The starting design was a nanobody modelled against the curlin subunit CsgB from Photobacterium, lying across several of the target's strands. All structures and effects described here came from computational prediction, and none was measured.

Target sequence: MKSYQKLIIPLFLSGISFNVLSGDLAYNELSKLSELQLDYDNISSVKQNGAYNSTATVVQENKYGGLGNTAKVKQSGSRNDAYIAQKGSGNKAYIDQNGDDNYAAVLEDGFDNTGVILQYGSNNKAAIIQKGSKNRGEIAQYGNDNKALIVQKSNVRYFKSDINQTGGQTHVIINGMNKSITVR

Starting nanobody: QVQLVESGGGLAQAGGSLRLSCAASGRTFNILAMAWFRQPPGKEREFVAAGIFRLGLTYYADSVKGRFTISRDNAKNTVYLQMNSLKPEDTAVYYCAADDTYGDSDPEEYKYWGQGTQVTVSS

Modelled complex:
């Protein structure tokens, strides 16, 4: 769904409609919905500081009737793309992009999963994909041209996986196992 | 809500080439991974190649590495399998698959499937 690209105008801004670049779109999607503090409600926060031509998309569905999901995105710099999709309950996702031309995605389906992507530099690409419960994934990319993927999809256990990169590196962890991949 | 249609199959000679296409339509914005599988005569469906193109990552079965290339065109809703140096053992029905998460080499991880296209490689 592209519903989160739609400008959400806070009541303070009601009566004013404008088309904005991706950075300003994220501010409006945040129109203080993250300040609702109901345990069953999803919460999202997107903060952009000097983030030109950057996009943040958050899609949340509180499936199963439990605690809401939490998503946070921080973007500084230009042409960064952040995507969070959460289905289920109690999932937490945080993306912090500081630099240019970075891509990050956290996809969570289940209960109490946590995914964190930190990108400090340019042209870094990362995704965390979690299905199940209590999985923990962290990707930290320093420097440029890093690629990382964490996949945590096991019916019998949960995983904690961390990737730390310093430039020009590719690293993939699938269900706790390092994988060789073809880089393009 | 996503439909996949394969094309480009047919008859080839050993050592030849074919290019398969998989067009995706419908609600495709969520699709993260696209893959090719094949089912040789009398055998189970097996993995061929997959791509997570937003990450610049591709995966290949050992039996096709260096001969097959998975790629995506400008429309990003069409995936190709370029098959070079074909061998008779590449004879199979080839299926396109897609998923809104990552689906490695396990066919059960793919939500959407095409109808298949026959590839026959003669000696």
């Amino acid at each position: 769904m592209k519903s989160y690209q739609k400008l959400i105008i806070p009541l303070f801004l009601s009566g004013i409609s404008f088309n904005v670049l991706s950075g300003d779109l994220a501010y409006n999607e945040l129109s203080k919905l993250s300040e609702l503090q109901l345990d069953y409600d999803n919460i999202s926060s997107v903060k952009q500081n000097g983030a030109y031509n950057s996009t943040a998309t958050v899609v949340q569905e509180n499936k199963y009737g439990g605690l809401g999901n939490t998503a946070k995105v921080k973007q500084s710099g230009s042409r960064n793309d952040a995507y969070i999709a959460q289905k289920g309950s109690g999932n937490k996702a945080y993306i912090d992009q500081n630099g240019d031309d970075n891509y990050a995605a956290v996809l969570e389906d289940g209960f109490d999963n946590t995914g964190v992507i930190l990108q400090y530099g340019s042209n870094n690409k990362a995704a965390i994909i979690q299905k199940g419960s209590k999985n923990r994934g962290e990707i930290a990319q320093y420097g440029n041209d890093n690629k990382a993927l964490i996949v945590q999809k096991s019916n019998v256990r949960y995983f904690k996986s961390d990737i730390n990169q310093t430039g020009g590196q590719t690293h993939v962890i699938i269900n706790g196992m390092n994988k060789s991949i073809t880089v393009r | 809500q996503v439909q996949l249609v394969e094309s480009g199959g047919g008859l080839a000679q050993a050592g030849g080439s074919l290019r398969l296409s998989c067009a995706a339509s419908g609600r495709t914005f969520n699709i993260l991974a696209m893959a090719w599988f094949r089912q040789p005569p009398g055998k189970e469906r097996e993995f061929v190649a997959a791509g997570i193109f937003r990450l610049g990552l591709t995966y290949y079965a050992d039996s096709v590495k260096g001969r097959f290339t998975i790629s995506r065109d400008n429309a990003k809703n069409t995936v190709y399998l370029q098959m070079n140096s074909l061998k008779p053992e590449d004879t199979a029905v080839y299926y396109c698959a897609a998923d809104d998460t990552y689906g490695d080499s396990d066919p059960e991880e793919y939500k959407y499937w095409g109808q298949g296209t026959q590839v026959t490689v003669s000696s």

Residues are numbered sequentially along each chain, without an antibody numbering scheme. In the binder's CDR2, L55 nestled among target Y103, K125, A126, A127 and L149, while R54 formed a salt bridge with target D81. Binder L57 and Y59 rested on target I181, and binder T58 paired backbone to backbone with target T182. In CDR3, Y102 covered target I129, L149, V151 and I174, while T101 and E109 made polar contacts with target K153. In CDR1, N30 hydrogen-bonded to target Y83. This design was the first parent sequence, and a mutant replaced its parent only by outranking it.

## Mutant 1

With L to I at position 55, the target was predicted to be engaged worse than by the parent sequence. The leucine had fitted between target Y103 and L149, but the mutant could not be placed reliably. Isoleucine branches closer to the backbone, a shape that this parent's CDR2 perhaps could not accommodate.

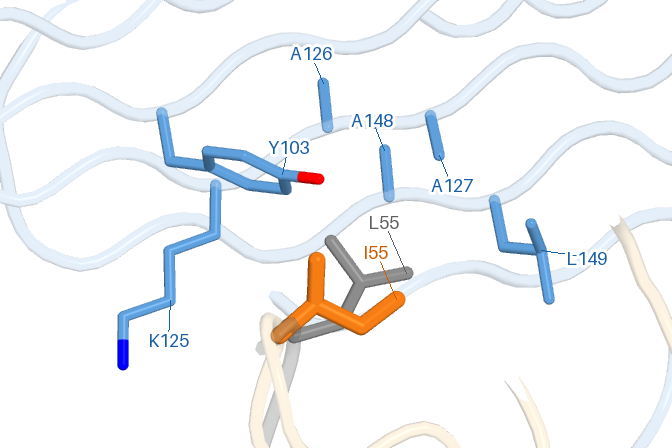
L to I at position 55, overlaid on the parent's pose near target Y103, A127 and L149, with the old side chain gray, the new one orange and target residues blue. In every panel, a dashed line is a polar contact in that particular model; the text counts only contacts that most of the models share.

## Mutant 2

With L to F at position 57 and Y to K at position 102, the binder was predicted to hold the target less firmly. Both original residues had touched target L149, and the mutant's pose was uncertain. A charged lysine probably suited the hydrophobic patch under binder position 102 poorly, though the phenylalanine may have contributed.

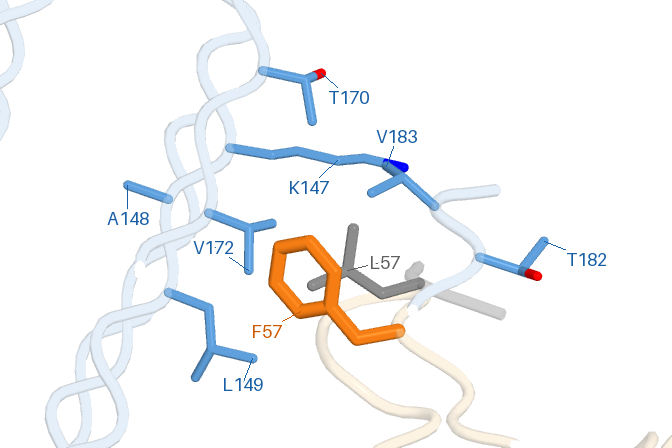
L to F at position 57, near target K147, L149, V172 and V183.

## Mutant 3

I to F at position 52 and D to L at position 104 together seemed inconsequential for predicted binding, and the parent sequence was kept. The leucine reached target I129 and K153, where the aspartate had made no lasting contact, but the phenylalanine found no partner. The pose moved and binder L55 left target L149, so gains and losses may have cancelled.

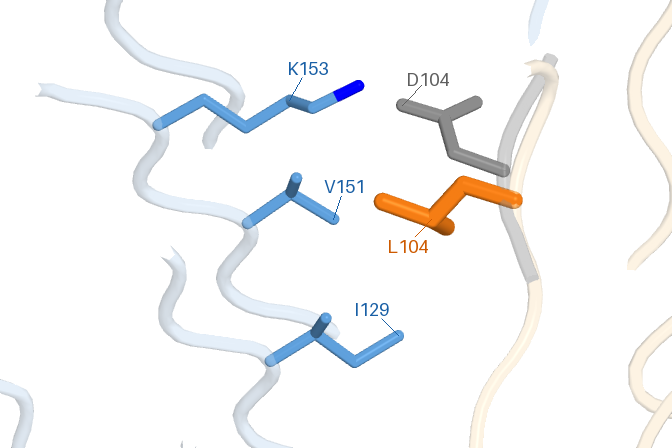
D to L at position 104, with the old binder overlaid on the new pose near target I129, V151 and K153.

## Mutant 4

Where G to R at position 56, T to Q at position 58 and T to V at position 101 were made, predicted affinity slipped. No dependable pose emerged. Valine could not reproduce binder T101's hydrogen bond to target K153, and arginine added bulk and positive charge near target K147 and R184. Any of the three could have been responsible.

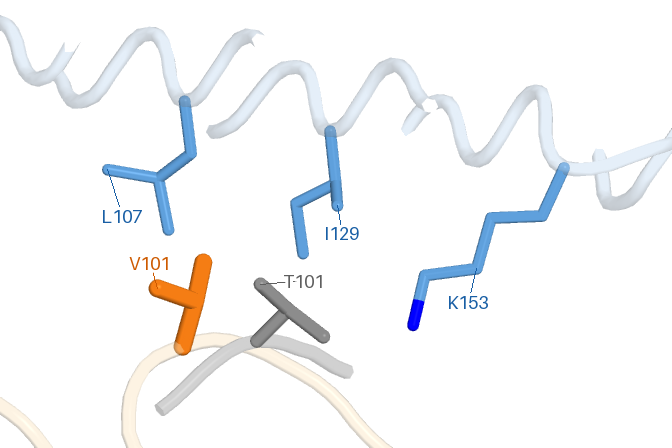
T to V at position 101, overlaid on the parent's pose near target L107, I129 and K153.

## Mutant 5

D to L at position 104 with S to G at position 105 ranked level with the parent sequence in predicted binding, and the pair was not adopted. The leucine settled on target V151 and M177, and the glycine grazed the target's loop. As the pose shifted, binder Y102 lost target L149 and I174, apparently trading one hydrophobic contact for another.

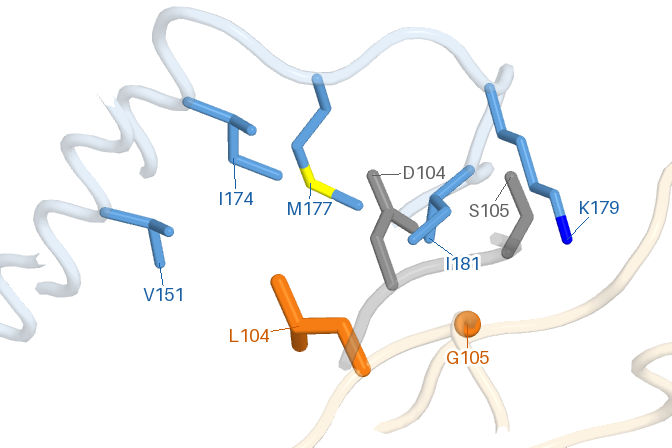
D to L at position 104 and S to G at position 105, near target V151, M177, K179 and I181.

## Mutant 6

With I to E at position 52, T to I at position 101 and D to Q at position 104, the target was predicted to be engaged worse than by the parent sequence. The mutant's placement was unresolved. Isoleucine removed the hydroxyl that had bonded to target K153, and glutamate brought a charge near target L149, both plausible costs.

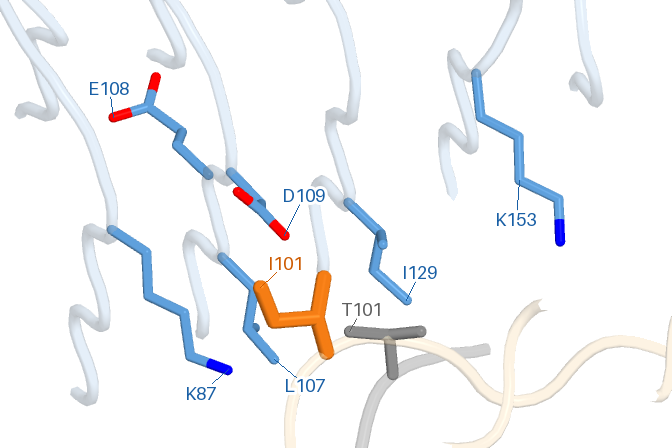
T to I at position 101, near target L107, I129 and K153.

## Mutant 7

With L to I at position 55 and S to G at position 105, the binder's predicted hold was less firm. Again no trustworthy pose appeared. Binder S105 had made no stable contact, and mutant 1 had shown that the isoleucine alone could unsettle this parent.

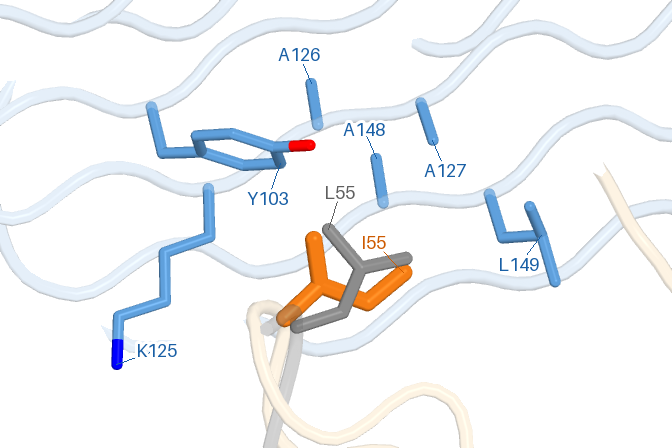
L to I at position 55, near target Y103, K125, A127 and L149.

## Mutant 8

N to S at position 30, L to F at position 32 and T to D at position 101 seemed jointly to leave predicted binding unchanged, so the parent sequence stayed. The phenylalanine lay against target L107, A127 and I129, where the leucine had only skimmed the surface. The aspartate exchanged threonine's bond to target K153 for a salt bridge with target K131. The serine lost the hydrogen bond to target Y83, perhaps offsetting the added packing.

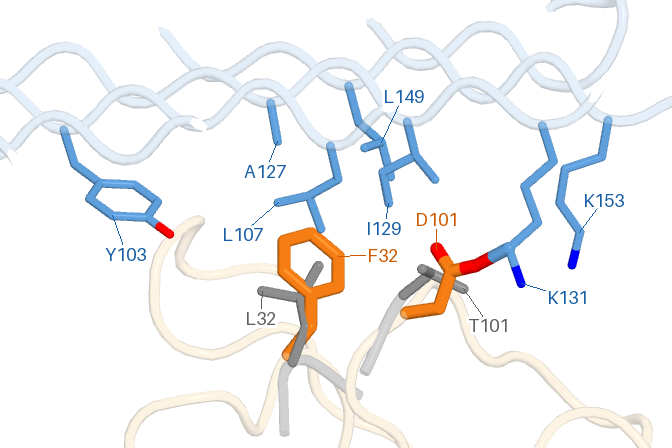
L to F at position 32 and T to D at position 101, near target L107, I129, K131 and K153.

## Mutant 9

Where A to E at position 33 and D to L at position 104 were made, predicted affinity climbed, and this mutant became the parent sequence. The leucine met target V151 and M177, a nonpolar surface suited to it. The pose shifted, bringing binder L57 onto target V183 and pairing binder T58's backbone with target R184. Neither alanine nor glutamate at position 33 made steady contact, so the contacts did not explain why this combination outdid earlier mutants carrying L104.

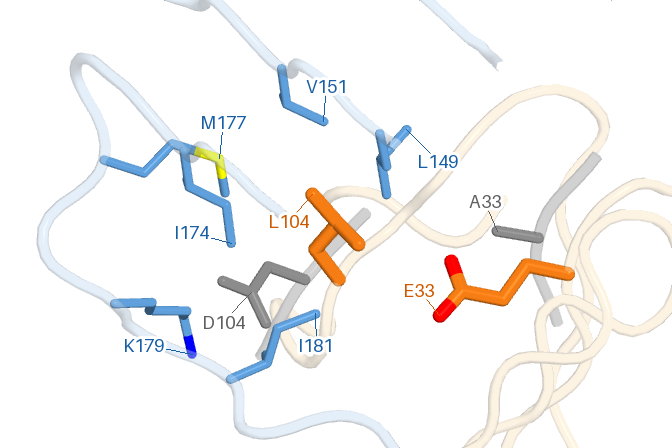
A to E at position 33 and D to L at position 104, with target V151, I174 and M177.

## Mutant 10

L to F at position 57 with S to F at position 105 fell below the parent sequence in predicted binding. Both rings added contacts, F57 with target A148, L149 and V172, and F105 with target M177 and K179. However, the binder shifted, L55 left target L149, and T58 lost its backbone bond to target R184. The extra bulk seemingly displaced more useful interactions.

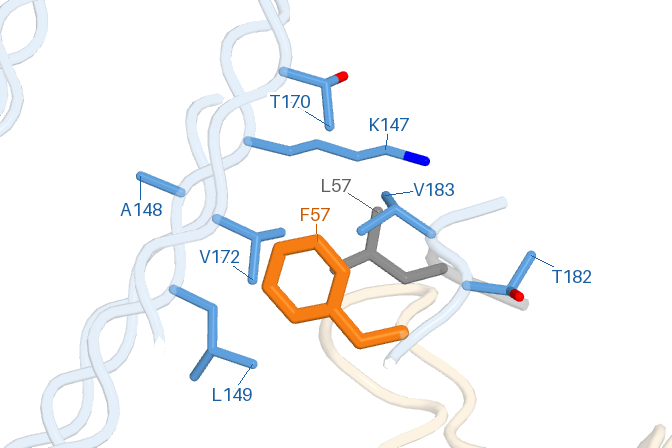
L to F at position 57, near target A148, L149, V172 and V183.

## Mutant 11

With R to H at position 54 and L to N at position 57, the target was predicted to be engaged far worse than by the parent sequence. No convincing pose remained. Histidine was unlikely to keep the salt bridge with target D81, and polar asparagine was probably a poor replacement for leucine against target V183.

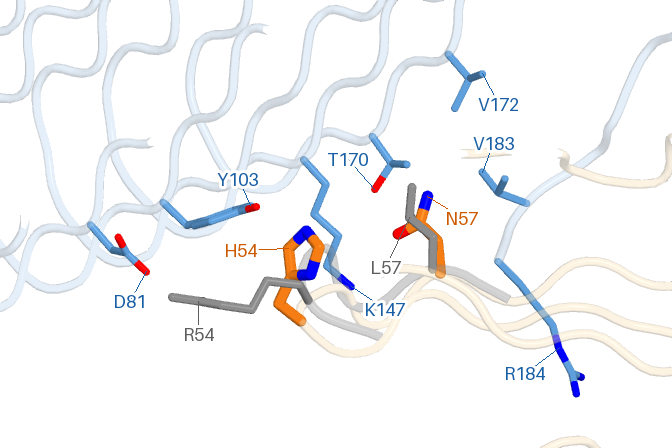
R to H at position 54 and L to N at position 57, overlaid on the parent's pose near target D81, Y103 and V183.

## Mutant 12

With R to Y at position 54, L to F at position 55 and T to L at position 58, the binder was predicted to hold the target far less firmly. It could not be positioned with confidence. Two aromatic rings may have crowded the site around target Y103, and tyrosine could form no salt bridge with target D81.

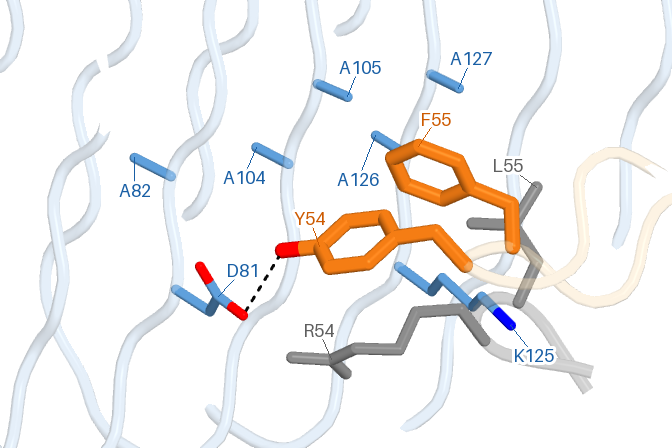
R to Y at position 54 and L to F at position 55, near target D81, K125 and A127.

## Mutant 13

L to F at position 32, I to F at position 52 and L to I at position 55 together seemed highly favorable to predicted binding, and gave the new parent sequence. Binder F32 spread over target A105, L107, A127 and I129, and F52 pressed on target L149, where the smaller side chains had made only glancing contact. Binder I55 kept all of leucine's partners, although R54 lost its salt bridge.

The rings plausibly filled gaps over this largely nonpolar surface, but no single substitution could be credited. The same isoleucine had been unfavorable in the starting design, so its effect appeared to depend on its surroundings.

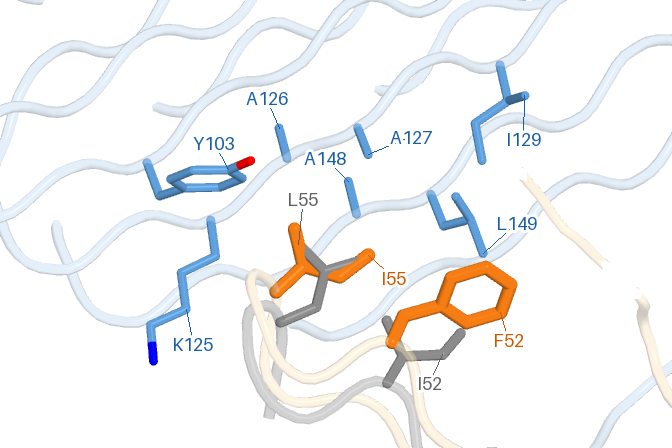
I to F at position 52 and L to I at position 55, near target Y103, A127, I129 and L149.

## Mutant 14

Where S to G at position 105 was made, predicted affinity climbed, and the substitution was carried forward. The serine had hydrogen-bonded to target K179, whereas glycine only brushed it, so the contacts did not account for the gain. Glycine's backbone freedom may have helped this parent's CDR3 settle, though mutants 5 and 7 had shown no such benefit.

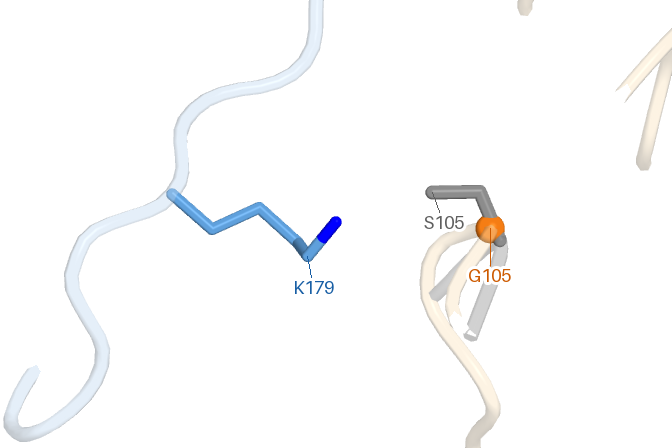
S to G at position 105, beside target K179.

## Mutant 15

I to T at position 55, L to R at position 57 and Y to R at position 102 together ranked far below the parent sequence in predicted binding. The pose became unreliable. Three residues that had covered nonpolar surface turned polar or charged, and the arginines may also have been repelled by target K147 and K131.

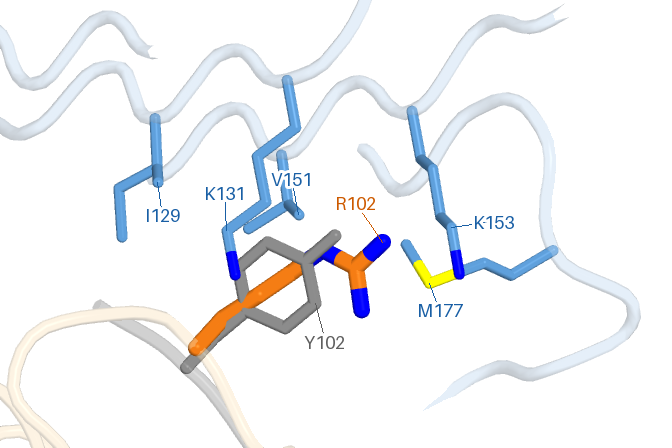
Y to R at position 102, overlaid on the parent's pose near target I129, K131, V151 and M177.

## Mutant 16

With F to I at position 52 and L to G at position 104, the target was predicted to be engaged far worse than by the parent sequence. The isoleucine scarcely reached target L149, and glycine gave up leucine's packing on target I174, M177, K179 and I181. Binder R54 regained its salt bridge with target D81, which apparently could not compensate for the lost hydrophobic contact.

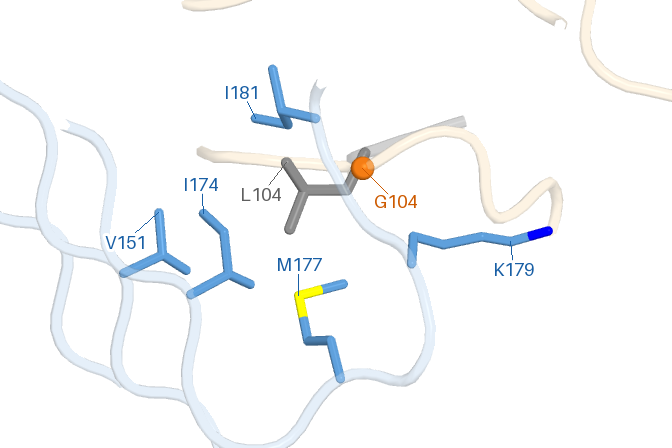
L to G at position 104, near target I174, M177, K179 and I181.

## Mutant 17

With Y to I at position 59, the binder was predicted to hold the target far less firmly. Tyrosine had spanned target I181 and V183, but isoleucine reached only I181. Farther away, binder F29 lost target Y83 and F32 lost target Y103. Despite new hydrogen bonds to target T182, the smaller side chain seemed to support the whole interface less well.

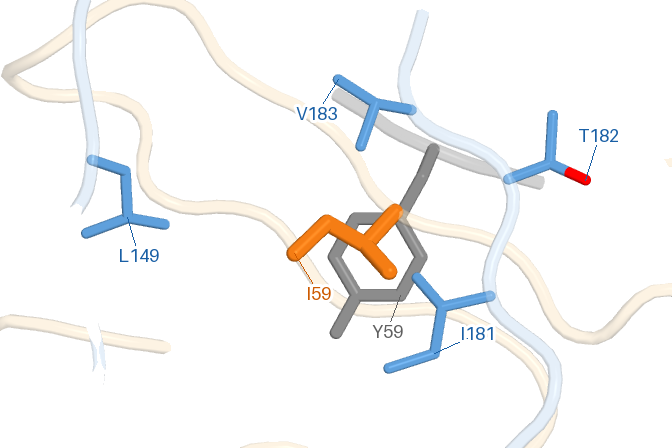
Y to I at position 59, near target I181, T182 and V183.

## What the predictions favored

Mutant 14 was the best design overall, with a confidently modelled interface and far better predicted binding than the start. It carried F32, E33, F52, I55, L104 and G105.

Final sequence: QVQLVESGGGLAQAGGSLRLSCAASGRTFNIFEMAWFRQPPGKEREFVAAGFFRIGLTYYADSVKGRFTISRDNAKNTVYLQMNSLKPEDTAVYYCAADDTYGLGDPEEYKYWGQGTQVTVSS

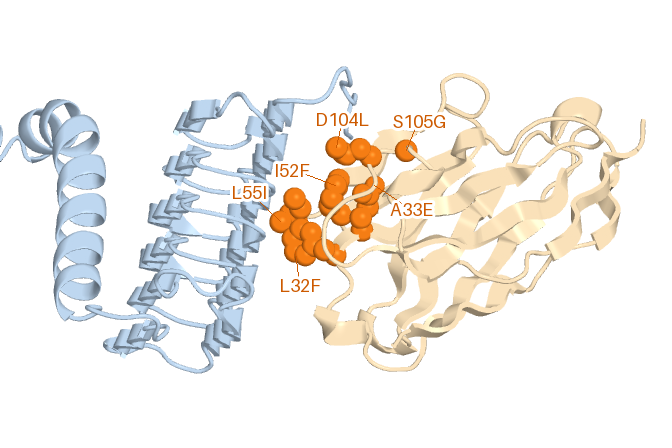
The final complex, with the target pale blue, the binder pale orange and the side chains that differ from the start as orange spheres.

The predictions favored broad hydrophobic coverage of the target's strands and neighboring loop. On the binder, that meant phenylalanine at 32 over target L107, A127 and I129, phenylalanine at 52 on target L149, and aliphatic residues at 55 and 57, with isoleucine at 55 favored only in a design carrying both rings. It also meant tyrosine at 59 across target I181 and V183, tyrosine at 102 over target I129 and V151, and leucine at 104 against target I174, M177 and I181.

Polar contacts completed the interface: binder T58's backbone with target R184, binder T101 with target K131, and binder E109 with target K153. Glycine was preferred at binder position 105 once the other changes were present.

The predictions argued against shrinking binder Y59. Less certainly, since these substitutions came in groups, they disfavored polar or charged replacements at 52, 55, 57 and 102, aromatic bulk at 55 or 57, nonpolar residues at 101, and loss of the leucine at 104.